The target is an MmcQ/YjbR family DNA-binding protein from Porphyromonadaceae.

Target sequence: MDLETLRSYSLSLPHATEEMPFGEDILVCKVAGKIFIVIWLGEGEPSISLKCDPDYAEELRDRYEGIQPGYHLNKRHWNSVYVDQLPDPLVTKLIRHSWNRVIAGLSRRRRMELQLEPLPE

Starting nanobody, numbered sequentially along its chain: QVQLQESGGGLVQAGGSLRLSCAASGRTDELGAMGWFRQAPGKEREFVAAIRLSDGSTKYVDSVKGRFTISRDNSKNTVYLEMNSLKPEDTAVYYCGATPFYLGPSGSASFFEYWGQGTQVTVSS

Structure prediction before any mutation:
Amino acid sequence: MDLETLRSYSLSLPHATEEMPFGEDILVCKVAGKIFIVIWLGEGEPSISLKCDPDYAEELRDRYEGIQPGYHLNKRHWNSVYVDQLPDPLVTKLIRHSWNRVIAGLSRRRRMELQLEPLPE
Amino acid sequence: QVQLQESGGGLVQAGGSLRLSCAASGRTDELGAMGWFRQAPGKEREFVAAIRLSDGSTKYVDSVKGRFTISRDNSKNTVYLEMNSLKPEDTAVYYCGATPFYLGPSGSASFFEYWGQGTQVTVSS
Repeated sequence: MDLETLRSYSLSLPHATEEMPFGEDILVCKVAGKIFIVIWLGEGEPSISLKCDPDYAEELRDRYEGIQPGYHLNKRHWNSVYVDQLPDPLVTKLIRHSWNRVIAGLSRRRRMELQLEPLPE
Repeated sequence: QVQLQESGGGLVQAGGSLRLSCAASGRTDELGAMGWFRQAPGKEREFVAAIRLSDGSTKYVDSVKGRFTISRDNSKNTVYLEMNSLKPEDTAVYYCGATPFYLGPSGSASFFEYWGQGTQVTVSS
């Protein structure tokens, strides 16, 4: 899955916004001010950082070499995902999972104010 | 979810000192680092200092090195900013921030998820 597709898909999720703290090298996408994907560019192999349920994260890391403990991030809750090593449907599923994990961590009031509902994974 | 509460701001003469505190509550096990940003009127929010929660490693913007010290209290999920030799140009609203990153590639606000309401620091000449 290429960068434009990753960016476009991430921004299609409800209330998703993007920030580029270093021009084109890193893209940070947020919902309700919380990060749900970081897209790492300018390195050899493209990777993304995604939030994940801790038990599911361990299962994914065991199953796929392209899914590793989060680099530069809290490793219990974050994976590094090497998108060229994985099927595109799995990558988009994991992006939705990350978005869902982020909104699950918001207060009920905040979710209702923004009309945020979990996405099918 | 994480809540951050700053305290310790106020009015101080140039050359003086202040100590800011930021208490984190909620799901703090998700955090990799906490830090301080500041925003003067008409300016963008600027990185000041951060501390990695796992081992206490610190990062500072050059303009505060040698004057400001960030530290933490592991038992209370509280970080501190000790500000010495204060200058009028340090006048700003100081915001505590928290991030899942372990002092990531820079002190960019884009990597921070949680923010306090801010505390005013005013340094008079």

All structures and binding effects here are a prediction model's plausible guesses, not measurements.

## Mutant 1: S110R+E113D

S110R+E113D, in the binder's CDR3 loop, is predicted to strongly disfavor binding. Serine 110 hydrogen-bonds to the target's E19. Arginine might seem a natural partner for that glutamate, but it bonds to the backbone of neighboring M20 instead. The shorter D113 keeps its hold on target K34 and I35, so suspicion falls mainly on the bulky arginine. The starting design stays.

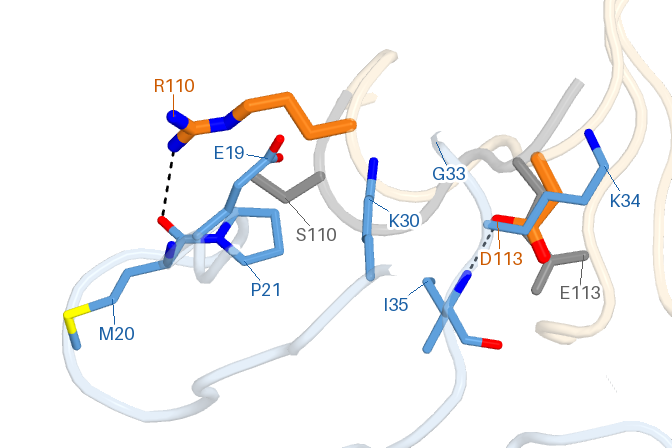
S110R+E113D near target E19, M20, K34 and I35, with old side chains in gray, new ones in orange and target residues in blue. In every panel, a dashed line is a polar contact in that particular model; the text goes by what most predictions agree on, which may be fewer bonds.

## Mutant 2: L31F+Y102E

Variant L31F+Y102E behaves as a much improved binder in the prediction. In CDR1, L31 only grazes target N74, whereas F31 forms a backbone hydrogen bond to it. In CDR3, E102 keeps the tyrosine's backbone bond to target H72 and adds a salt bridge to target K75. Either change could drive the gain, and both enter the best design so far.

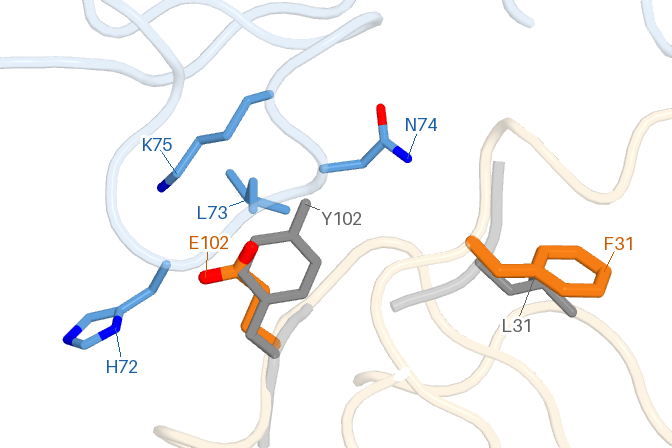
L31F+Y102E beside target H72, L73, N74 and K75.

## Mutant 3: E102Q+G104T

For E102Q+G104T, the computed call is no real difference. Neutral glutamine loses the salt bridge to target K75 but preserves the backbone bond to H72, while T104 finds no stable partner. The bridge may be dispensable, though new hydrogen bonds from binder S106 to target E24 could be compensating. Neither change is kept.

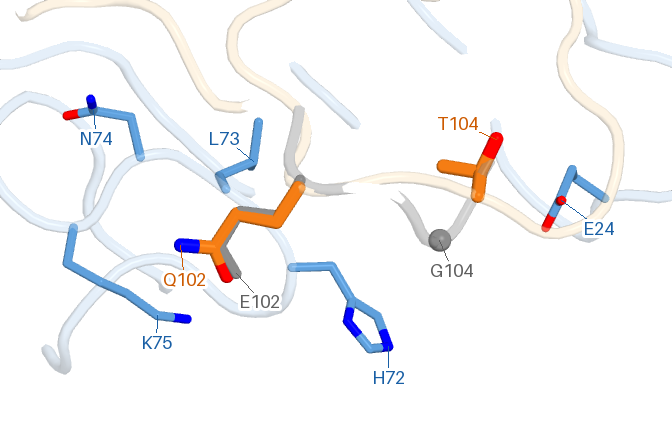
E102Q+G104T with target E24, H72, L73 and K75.

## Mutant 4: G32A+E113D

The predicted outcome of G32A+E113D is a gain in binding. Alanine adds a methyl group and rests against target N74, which glycine hardly reached. D113 reproduces the glutamate's contacts with target K34 and I35. The gain comes despite binder E102 losing its salt bridge, and it suggests that S110R was the trouble in mutant 1. Both changes carry forward.

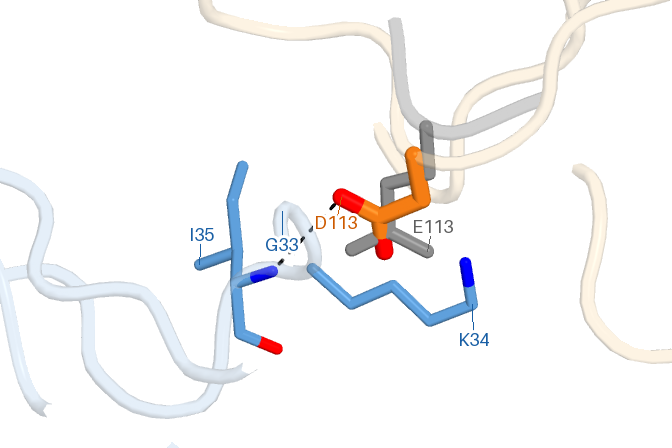
E113D beside target G33, K34 and I35.

## Mutant 5: D29Y+Y114R

Within the binder, D29Y+Y114R decreases predicted affinity. D29 makes a salt bridge to target R76 and a hydrogen bond to H77, and tyrosine gives up both. R114 meanwhile brings a positive charge close to the target's K34. Both changes look poorly matched to these basic residues, and both are dropped.

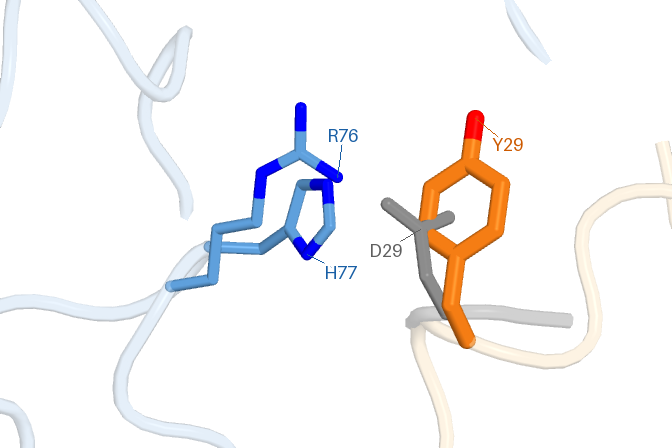
D29Y next to target R76 and H77.

## Mutant 6: E102I+P105F

E102I+P105F in the binding region strongly disfavors modelled binding. I102 retains the contacts with target H72, while F105 trades proline's contact with target F22 for I26, W40 and H72. Binder A32 also slips off target N74. These contacts do not readily explain so large a loss; perhaps the loop needs proline's rigidity or a polar residue at 102.

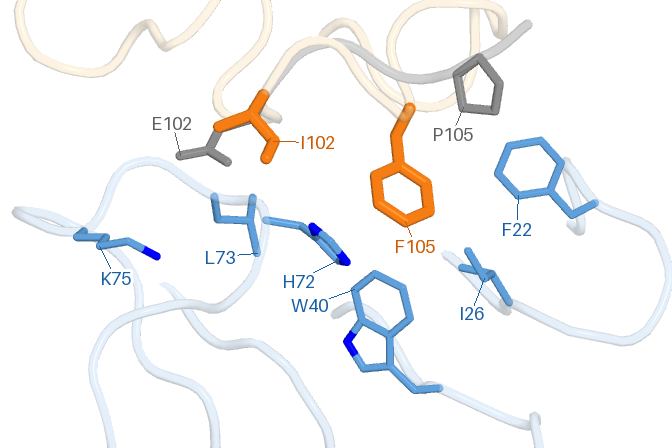
E102I+P105F among target F22, I26, W40 and H72.

## Mutant 7: S110V+F111V

Variant S110V+F111V is predicted to be a weaker binder than the best design so far. With valine, which has no hydroxyl, position 110 loses its hydrogen bond to target E19, along with its contacts to P21 and K30. V111 still touches target P21 and F22 but no longer reaches I26. Either loss could matter.

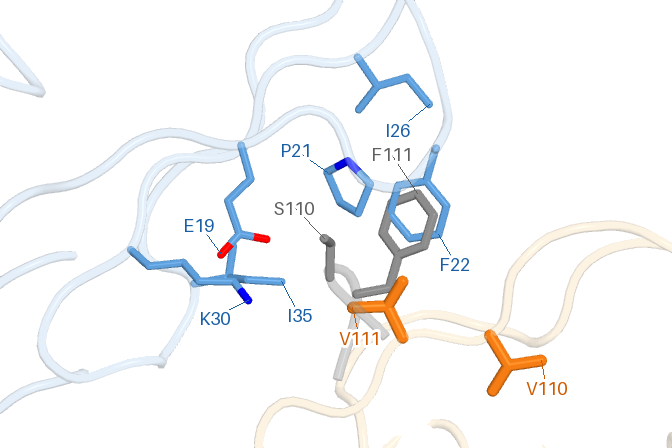
S110V+F111V with target E19, P21, F22, I26 and K30.

## Mutant 8: F101Y+S110H

For F101Y+S110H, the computed call is far worse. F101 lies against the target's hydrophobic I35, V38, W40 and L73. Tyrosine loses I35 and V38 and picks up H72, possibly because its hydroxyl suits that greasy patch poorly. H110 preserves serine's hydrogen bonds, but its extra bulk cannot be ruled out as a cause.

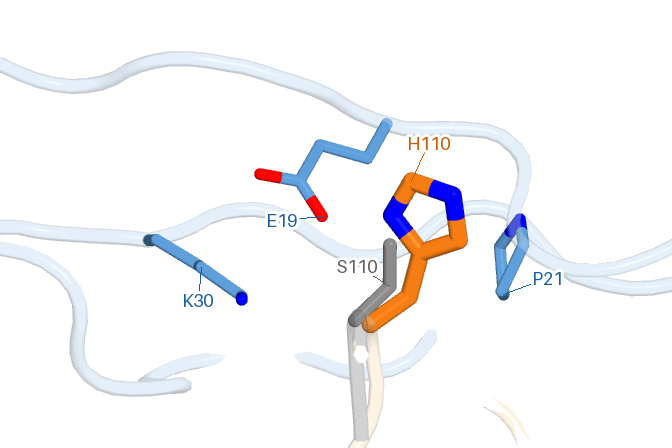
S110H beside target E19, P21 and K30.

## Mutant 9: D29E+D113L

The expected outcome of D29E+D113L is a large loss of binding. The binder can no longer be placed reliably, so there are no new contacts to read. E29 keeps the charge that paired with target R76 but lengthens the side chain. L113 removes a carboxylate beside target K34, and its side chain cannot hydrogen-bond to the I35 backbone.

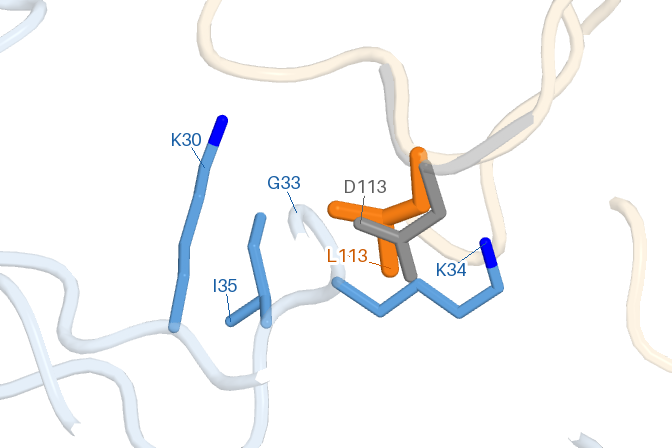
D113L laid onto the earlier design's pose, near target K30, K34 and I35.

## Mutant 10: S110A+D113V

Within the binder, S110A+D113V sharply decreases predicted affinity. A110 touches target F22 but loses serine's bonds to E19 and K30. V113 merely brushes target K34, without aspartate's bonds to K34 and I35. Small nonpolar side chains seem unable to replace this pair of polar anchors, even with binder E102 regaining its salt bridge.

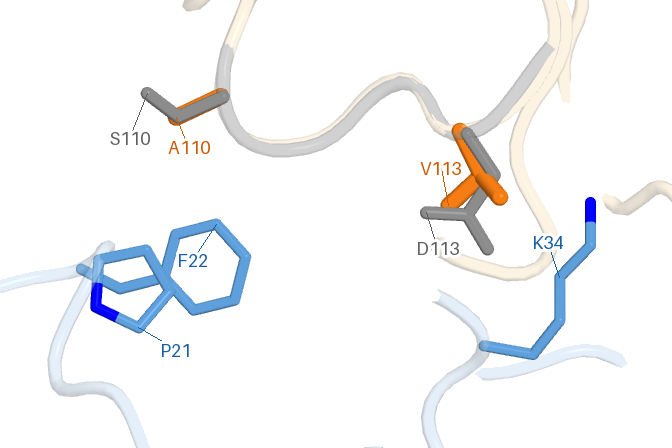
S110A+D113V near target P21, F22 and K34, with the old binder laid onto the new pose.

## Mutant 11: G107I+F111L

G107I+F111L in CDR3 is predicted to favor binding. I107 makes glancing contact with target F22, where glycine had no steady partner. L111 holds on to target P21 and F22 but releases I26. Binder F101 now meets I26 in place of W40, and binder S108 settles against F22. The benefit may come from this repacking across the loop. Both changes join the best design so far.

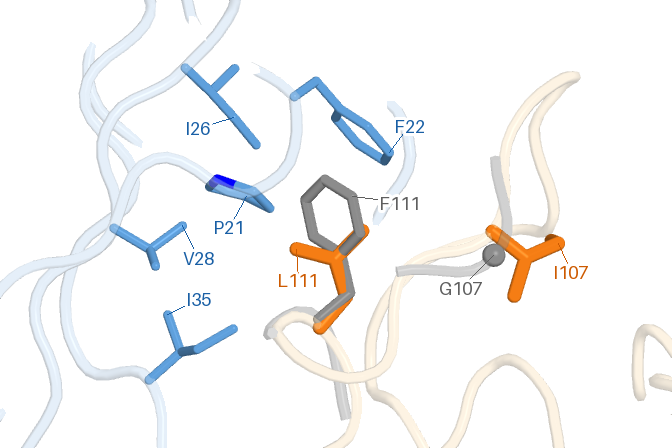
G107I+F111L with target P21, F22, I26, V28 and I35.

## Mutant 12: P100W+L111M

Variant P100W+L111M is modelled as a severely compromised binder, with no dependable placement on the target. P100 nestles against target L73 and W78 and shares a backbone hydrogen bond with N74. Tryptophan is plausibly too large for that spot, although the more flexible methionine at 111 may also contribute.

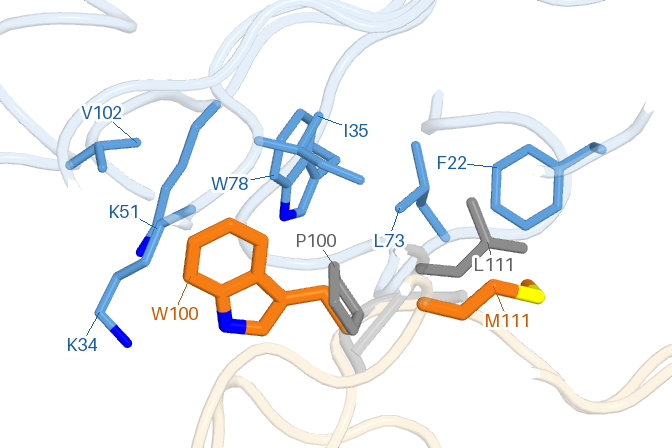
P100W+L111M with target F22, I35, K51, L73 and W78.

## Mutant 13: F31N+D113G

For F31N+D113G, the predicted call is far worse. The complex is too uncertain to show whether N31 keeps the backbone bond to target N74. Glycine removes the acidic side chain beside target K34 and I35 and may loosen the loop, but the two effects cannot be separated.

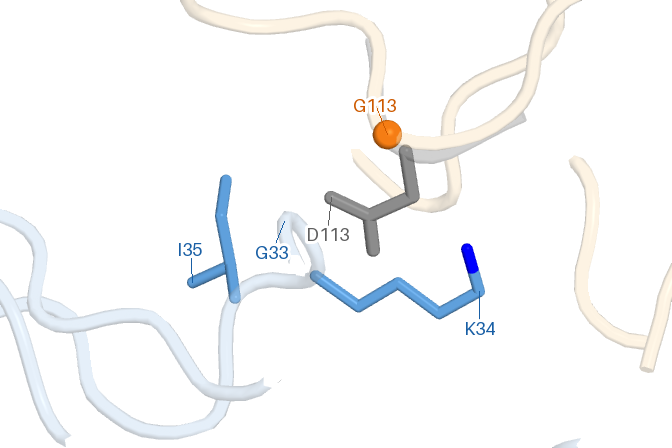
D113G laid onto the earlier design's pose, beside target G33, K34 and I35.

## Mutant 14: A33T+S106G

The computed outcome of A33T+S106G is no real change in binding. Binder position 33 makes no lasting contact as either alanine or threonine. G106 gives up most of serine's contact with target F22, apparently at little cost. The best design so far stays as it is.

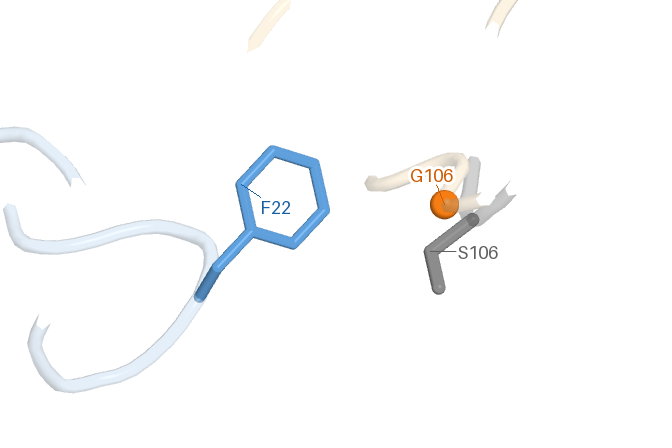
S106G next to target F22.

## Mutant 15: I107V+D113R

Within the binder, I107V+D113R greatly decreases expected affinity, and no reliable pose emerges. Valine only trims a side chain that skimmed target F22. Arginine is the likelier cause, since it replaces a short, hydrogen-bonding acid with a long, positive side chain beside target K34.

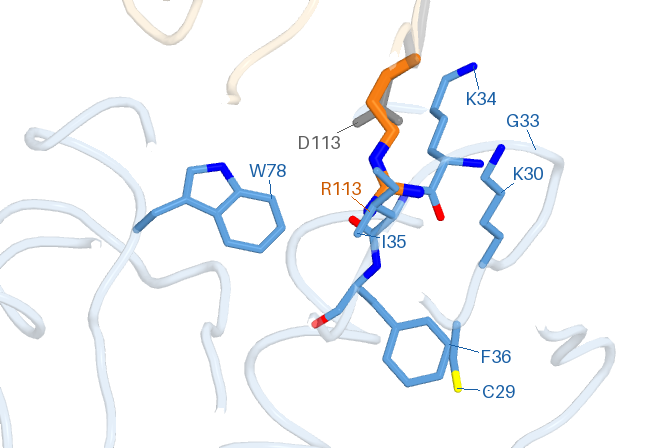
D113R laid onto the earlier design's pose, near target K30, K34, I35 and W78.

## The best design and what the target wants

The best design overall is mutant 11, which carries L31F+G32A+Y102E+G107I+F111L+E113D. It is predicted to bind far better than the starting nanobody, with a confidently modelled interface.

Final sequence: QVQLQESGGGLVQAGGSLRLSCAASGRTDEFAAMGWFRQAPGKEREFVAAIRLSDGSTKYVDSVKGRFTISRDNSKNTVYLEMNSLKPEDTAVYYCGATPFELGPSISASLFDYWGQGTQVTVSS

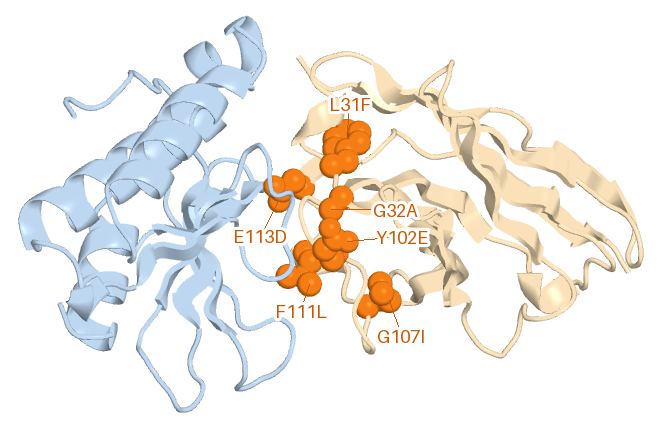
The final complex, with the target in pale blue, the binder in pale orange and side chains that differ from the start as orange spheres.

Because the changes came in pairs, preferences at single positions are inferences. The predictions favor acidic binder residues facing the target's basic ones: D29 at R76, E30 at K51, and aspartate or glutamate at 113 beside K34 and the I35 backbone. They also favor serine at 110, bonded to target E19; every mutant replacing it fares worse.

The target's H72–N74 stretch is held largely through backbone hydrogen bonds, from binder positions 29–31, 100 and 102. Here the favored combination is F31, a small A32, a compact P100 and a polar residue at 102, whose charge seems optional. Hydrophobic contact comes from binder F101 against target I26, I35, V38 and L73, and from binder L111 against target P21 and F22.

Binder positions 33 and 106 appear to tolerate modest changes. The predictions argue against bulk at 100, 105 or 110, a hydroxyl on the ring at 101, losing the acid at 29 or 113, and positive charge next to the target's K34.